# A helical minibinder against ribose-5-phosphate isomerase B

The target, bacterial ribose-5-phosphate isomerase B: MRIHIATDHAAFELKQYLVERLTEDGFDIVDHGASVYDAADDYPPLMIACGEAVAAEPGTLGIVLGGSGNGEQIAANKVRGIRAALAYNVELAELARQHNDANVVALGGRMQTLEEGYDIVRTFLDTPFSEEERHARRIAMVEAYEAGRS

The starting binder, 92 residues long: GLSPRDQRRLARYRRYIRQLKELIVEAKALIAQAVAEFAAGTSSRGLSPAEQREEIAFLQERLRRIKRQLVRYEARYRNERRAAERRARAAQ

Backbone model:
Amino acid sequence: MRIHIATDHAAFELKQYLVERLTEDGFDIVDHGASVYDAADDYPPLMIACGEAVAAEPGTLGIVLGGSGNGEQIAANKVRGIRAALAYNVELAELARQHNDANVVALGGRMQTLEEGYDIVRTFLDTPFSEEERHARRIAMVEAYEAGRS
Amino acid sequence: GLSPRDQRRLARYRRYIRQLKELIVEAKALIAQAVAEFAAGTSSRGLSPAEQREEIAFLQERLRRIKRQLVRYEARYRNERRAAERRARAAQ
Repeated sequence: MRIHIATDHAAFELKQYLVERLTEDGFDIVDHGASVYDAADDYPPLMIACGEAVAAEPGTLGIVLGGSGNGEQIAANKVRGIRAALAYNVELAELARQHNDANVVALGGRMQTLEEGYDIVRTFLDTPFSEEERHARRIAMVEAYEAGRS
Repeated sequence: GLSPRDQRRLARYRRYIRQLKELIVEAKALIAQAVAEFAAGTSSRGLSPAEQREEIAFLQERLRRIKRQLVRYEARYRNERRAAERRARAAQ
């Protein structure tokens, strides 16, 4: 499965760890940056590029990382077709997939250990959408609003 | 033996597969009910006949998606199990 990943400077170590571990697991990782640590970098273009790649390739998922993950989640959600969910634990990652068919997960770089971050991401990647009608209906309402604005 | 992380991961996959199988049973029952109501000219939800046809089509596509997911997750489970077994042997 192809996975798109992006980080700001605050989560650079977490990104490197995830890229290593997920590659060992057999995922096809596409890294949208940042490729080096630079505290002056602006995160929104990287998060938008990651989101656009996910939206363009059905069946792919994305990971966006930052200090808290909030700004990254917000930026990714501006891309049409993206449902980015902030997940600070495995339970939130599972629910984001099961209930919301989230296609991007957002994490903070220092909100958990590297191992916990890996477990959160693997849970997100491993969990199917539940296909429950009430959830699908609510997702369709959000998609209709998004389409009506363009 | 399998690591605790690998044991938890495999248990999640078994749970997802079980849930998908249960969902297939539920999805088939919903289609059968919707088809029966349409044939009888009734609707427990107040749908027009055109809306009933659209509902049946939607439910049938949902069932197809669930079946595709089950096939995918059964294959993923086999791959994850093999990988976990390799890790367990390498740790001996």

The site was largely acidic, running from a target helix bearing Glu115, Tyr118, Asp119, Arg122 and Asp126, through the Thr127–Glu132 loop, to a helix bearing Glu133, Ala136 and Arg137. Glu94 lay alongside. Two binder helices faced this surface; below, residues numbered 94 or higher are always the target's.

The structures were all computed, and every binding outcome was inferred from them without measurement. Each round made two changes to the reference, the best design so far, and these were carried forward only if they beat it.

## Around Asp126 and Arg122

The first round, Tyr13Asn with Phe58Tyr, scored far below the starting design. Binder Tyr13 had lain against the target's Asp126 and hydrogen-bonded to it, whereas the shorter Asn held no steady contact. Tyr58, like Phe, only grazed the target. The loss at 13 seemed the likelier cause, particularly as the Arg12–Asp126 salt bridge also went.

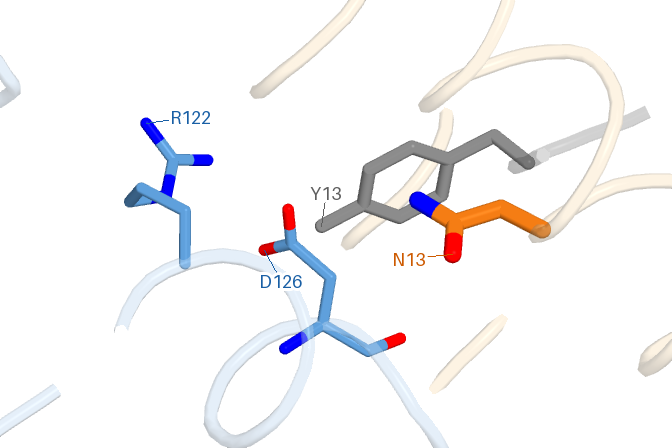
Tyr13Asn near Arg122 and Asp126, with the old side chain gray, the new one orange and target residues blue. Dashes in these pictures mark polar contacts in a single prediction; the description keeps to bonds found in a majority of the models.

Leu23Thr with Glu80Ile left predicted binding essentially unchanged, and the reference stayed. Thr23 skimmed Ser130 and Glu131 as Leu had. Ile80 gave up a salt bridge to Arg122 but also removed a negative charge from beside Asp126, effects that may have cancelled.

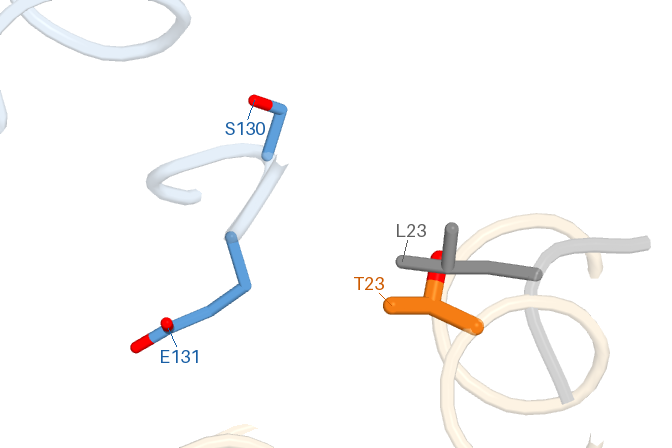
Leu23Thr beside the target's Ser130 and Glu131.

Arg9Gln with Arg62Ala was expected to hurt badly. Arg9, on the binder's first helix, had hydrogen-bonded to Tyr118 and rested against Arg122; Arg62, on the second, had bonded to the Glu131 backbone. The variant could not be placed reliably, so neither new residue could be assessed.

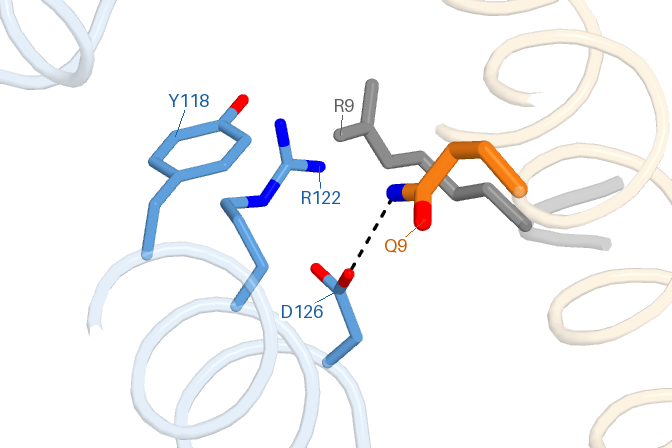
Arg9Gln with the target's Tyr118, Arg122 and Asp126.

## The loop and the helix before it

Leu23Tyr with Gln69Asn was inferior by the score. Tyr23 gained contact with Ser130 and a hydrogen bond to Glu132. But Asn69, a methylene shorter than Gln, lost the hydrogen bonds to Glu131 and the Phe129 backbone, which plausibly outweighed that gain.

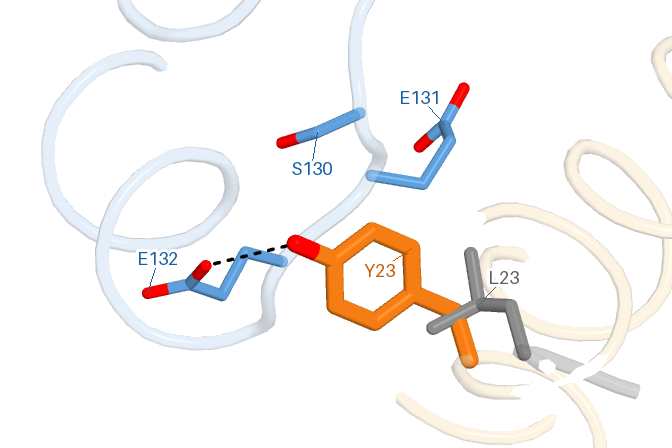
Leu23Tyr beside the target's Ser130, Glu131 and Glu132.

Predicted binding was reduced by Arg9His with Tyr13Ala. His9 still lay against Arg122 and now hydrogen-bonded to it, but lost Tyr118. Ala13 left Asp126 without its tyrosine partner, and binder Arg5 lost its salt bridges to Glu115 and Asp119, suggesting a looser first helix.

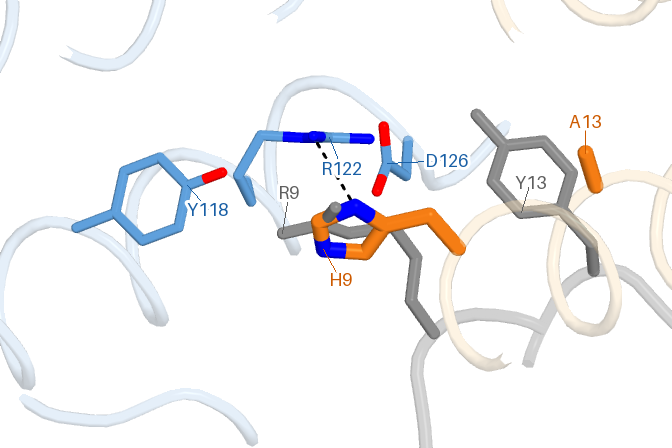
Arg9His and Tyr13Ala near the target's Tyr118, Arg122 and Asp126.

Arg9Glu with Leu23Ile scored far below the reference. An acid might have seemed a natural partner for Arg122, but Glu9 instead sat near Asp126, where repulsion was likely, and kept none of Arg9's contacts. Ile23 made closer contact with Glu131, while binder Gln69 lost its hydrogen bond there.

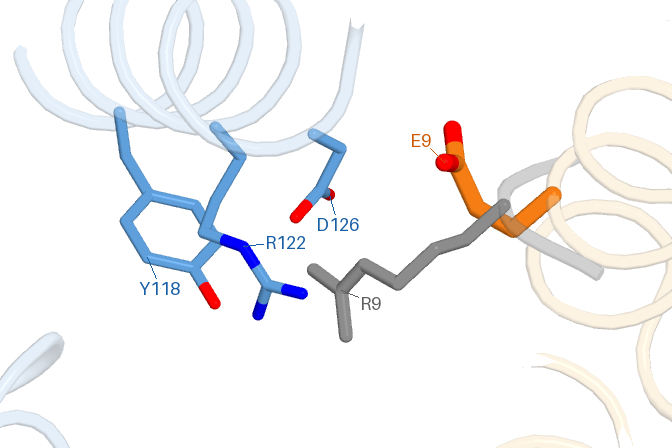
Arg9Glu with the target's Tyr118, Arg122 and Asp126.

Arg5Phe with Arg9Pro sharply reduced predicted binding, and no dependable docking emerged. Phe could not reproduce Arg5's salt bridges to Glu115 and Asp119. Proline, lacking a backbone NH, may also have distorted the first helix, besides removing Arg9's contacts.

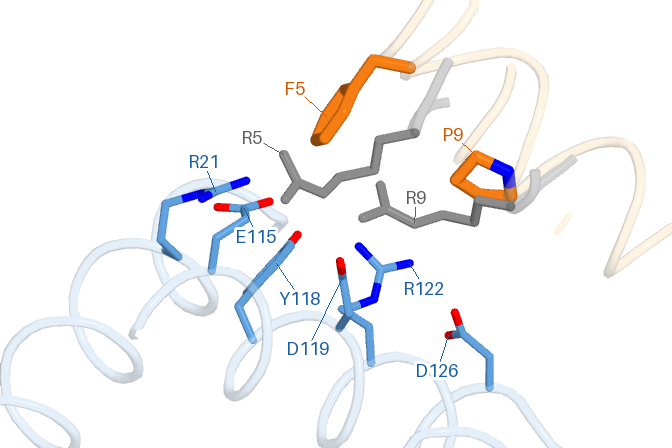
Arg5Phe and Arg9Pro opposite the target's Glu115, Tyr118, Asp119 and Arg122.

## Along Thr127 to Arg137

Tyr16Phe with Arg62Val was expected to hurt. Phe16 still covered Thr127 and Pro128 but, without a hydroxyl, lost the hydrogen bonds to Glu94 and Thr127. Val62 could not bond to the Glu131 backbone, and Gln69 again lost its bond to that residue. Either change could have been responsible.

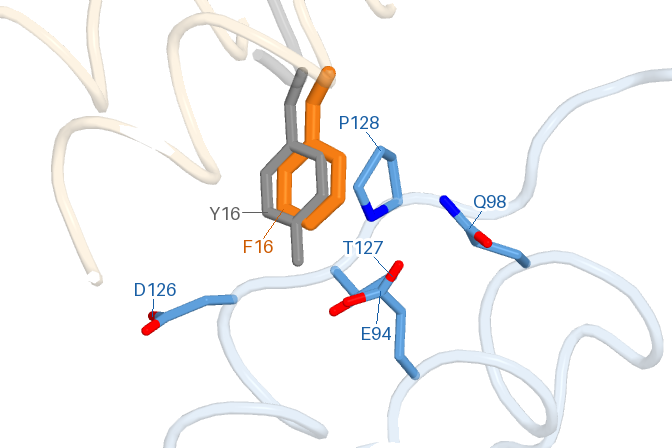
Tyr16Phe near the target's Glu94, Thr127 and Pro128.

Arg65Lys with Tyr73Arg was greatly inferior by the score. Arg65 had formed a salt bridge with Glu131, while Tyr73 had lain against Pro128 and bonded to the Asp126 backbone. The new binding position was too uncertain to interpret, though trading a flat ring for a flexible chain was the more drastic change.

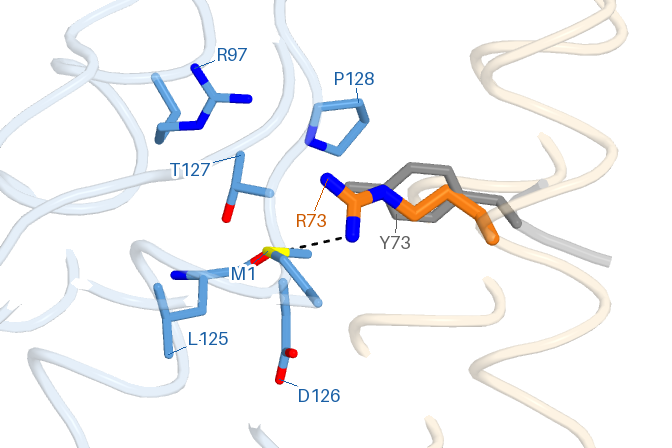
Tyr73Arg near the target's Asp126, Thr127 and Pro128.

Leu23Arg with Phe58Trp scored above the starting design and became the reference. Both positions had been marginal to the interface. Arg23 now hydrogen-bonded to the Ser130 backbone and lay along Glu131 and Glu132, a suitable setting for a positive charge. Trp58 spread its larger ring over Glu133, Ala136 and Arg137. The gain could not be divided between them. In this model, binder Arg9 formed a salt bridge with Asp126 in place of its Tyr118 bond.

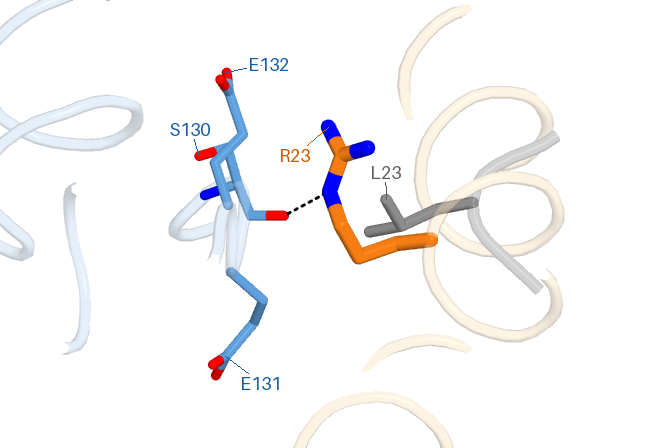
Leu23Arg beside the target's Ser130, Glu131 and Glu132.

## The binder's first helix and position 62

Arg9Lys with Tyr16Trp was inferior to this new reference by the score. Lys9 remained near the like-charged Arg122 but lost the Asp126 salt bridge, and binder Arg12 and Tyr13 lost their bonds to Asp126 too. Trp16 covered Asp126, Thr127 and Pro128 without the tyrosine's hydrogen bonds. Keeping a positive charge at 9 had not preserved the network.

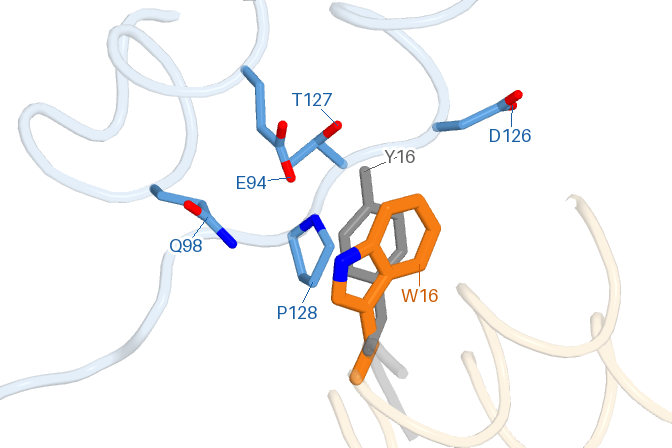
Tyr16Trp near the target's Glu94, Asp126, Thr127 and Pro128.

Predicted binding fell steeply with Arg5Ile and Arg62Leu. Ile5 lay against Glu115, Tyr118 and Asp119, offering a nonpolar surface where there had been salt bridges. Binder Arg12 switched from Asp126 to Asp119, hinting at a shifted helix. Leu62 only brushed Glu131, and Arg23 lost contact with Glu131 and Glu132.

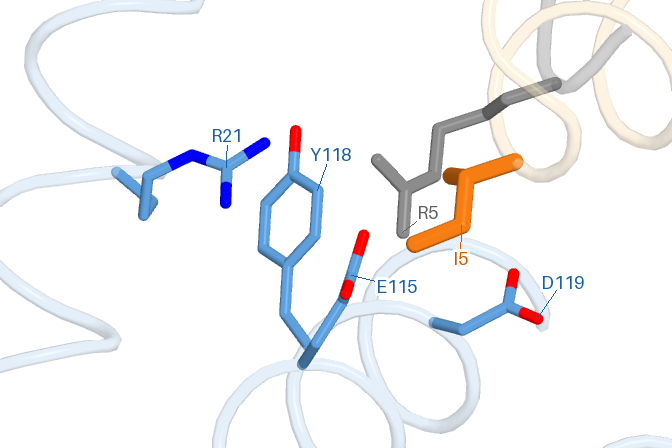
Arg5Ile opposite the target's Glu115, Tyr118 and Asp119.

Arg9Phe with Arg62Ser was expected to hurt severely. Phe9 contacted Arg122 and Asp126 but had no charge for a salt bridge, and the small Ser62 hardly reached Glu131. The Arg12–Asp126 and Arg23–Ser130 bonds also disappeared, so both ends of the site appeared weakened.

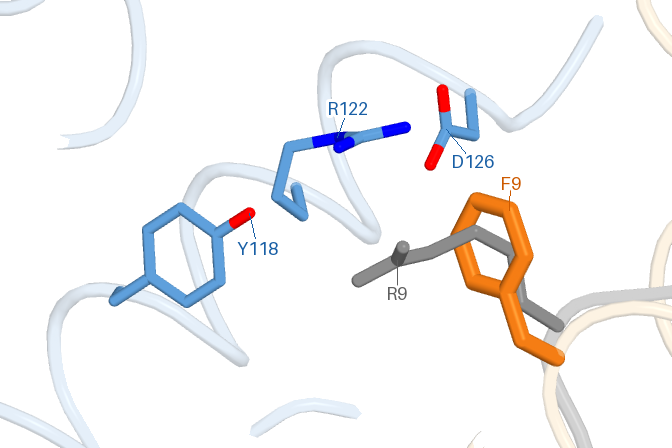
Arg9Phe with the target's Tyr118, Arg122 and Asp126.

Tyr16Phe with Arg62Leu scored about level with the reference, which was retained. Phe16 kept the ring contacts without the hydrogen bonds, Leu62 lay against Glu131, and binder Gln19 gained a bond to Gln98. Arg23 lost its Ser130 bond, so the contacts did not fully explain the tie. Tolerance of Leu62 here suggested that Arg5Ile had caused much of the earlier drop.

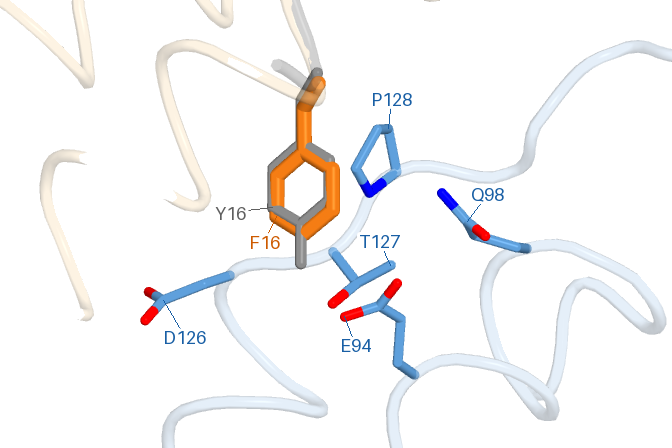
Tyr16Phe among the target's Glu94, Gln98, Asp126, Thr127 and Pro128.

Predicted binding was improved by Arg12Lys with Tyr16Trp, and this pair was carried forward. Lys12 gave up the Asp126 salt bridge and merely grazed Glu94. Trp16 again covered Asp126 to Pro128 without hydrogen bonds. Elsewhere, binder Glu55 gained a salt bridge to Arg137, while Arg15 lost its own to Glu94. These contacts offered no clear reason for the gain. Since Trp16 had scored poorly alongside Lys9, arginine seemed to matter more at 9 than at 12.

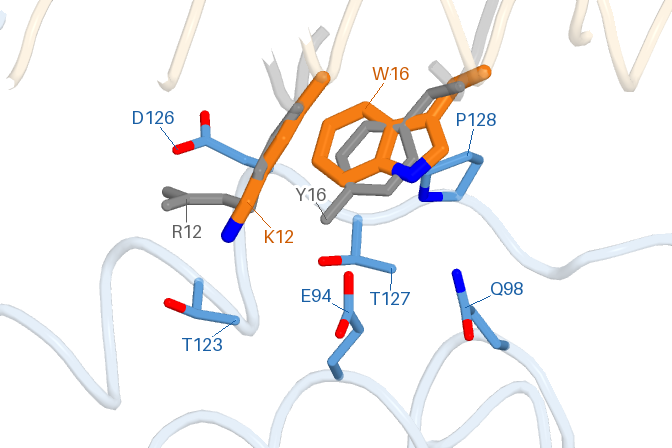
Tyr16Trp and Arg12Lys near the target's Glu94, Asp126, Thr127 and Pro128.

## Asp126 and the loop's acidic end

Tyr13Phe with Arg23Asn scored below the updated reference. Phe13 kept its ring against Asp126 but lost the hydrogen bond. Asn23 still bonded to the Ser130 backbone but, shorter and neutral, no longer lay along Glu131 and Glu132. Both losses may have contributed.

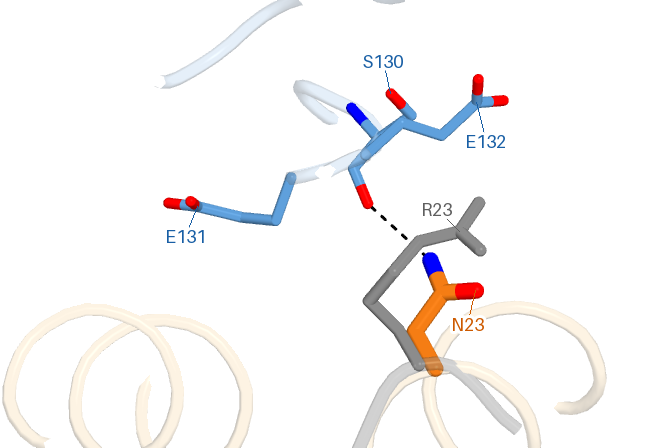
Arg23Asn beside the target's Ser130, Glu131 and Glu132.

Ile66Tyr with Glu80Asp was expected to hurt greatly. Ile66 had fitted against Glu131 and Glu80 had paired with Arg122, but the variant had no trustworthy placement. Because losing the acid at 80 had been tolerated earlier, crowding by Tyr66 was a reasonable, unproven suspicion.

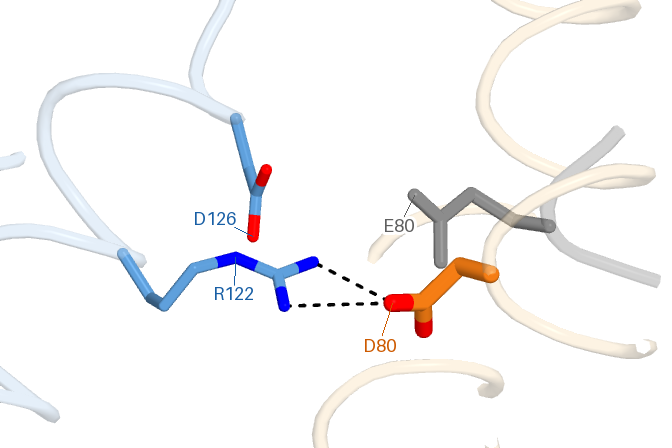
Glu80Asp near the target's Arg122 and Asp126.

## What the target wants

The best design carried Arg12Lys, Tyr16Trp, Leu23Arg and Phe58Trp. It scored far above the start, and its interface was predicted with confidence.

Its sequence: GLSPRDQRRLAKYRRWIRQLKERIVEAKALIAQAVAEFAAGTSSRGLSPAEQREEIAWLQERLRRIKRQLVRYEARYRNERRAAERRARAAQ

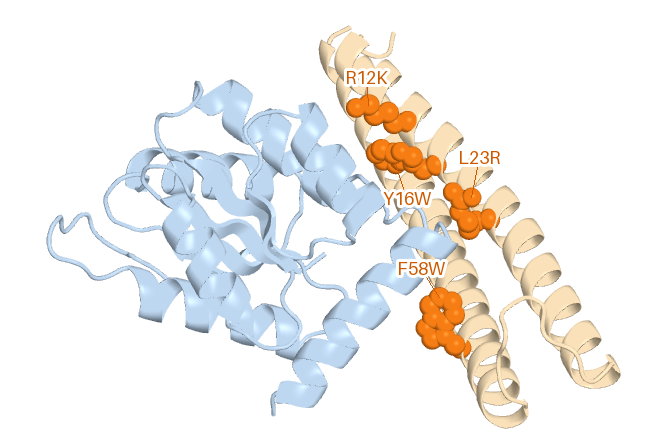
The final complex, with the target pale blue, the binder pale orange and side chains differing from the start as orange spheres.

Because changes came in pairs, each positional preference remains an inference. On the binder's first helix, the predictions favored arginine at 5 for Glu115 and Asp119, and arginine at 9 with tyrosine at 13 for Asp126. Position 16 suited an aromatic ring over Thr127 and Pro128, with no strict need for a hydroxyl; tryptophan did best alongside Lys12. A long, positive side chain at 23 complemented the loop's acidic end.

On the second helix, they favored a broad ring at 58 over Ala136 and Arg137, a compact Ile66 against Glu131, and Gln69 and Tyr73 reaching the loop backbone. Arg62 did the same, although leucine was tolerated in one pairing, and the acid at 80 seemed dispensable.

The predictions argued against nonpolar residues at 5, any tested replacement at 9 or 13, small side chains at 62, a shorter one at 69, extra bulk at 66 and loss of the ring at 73.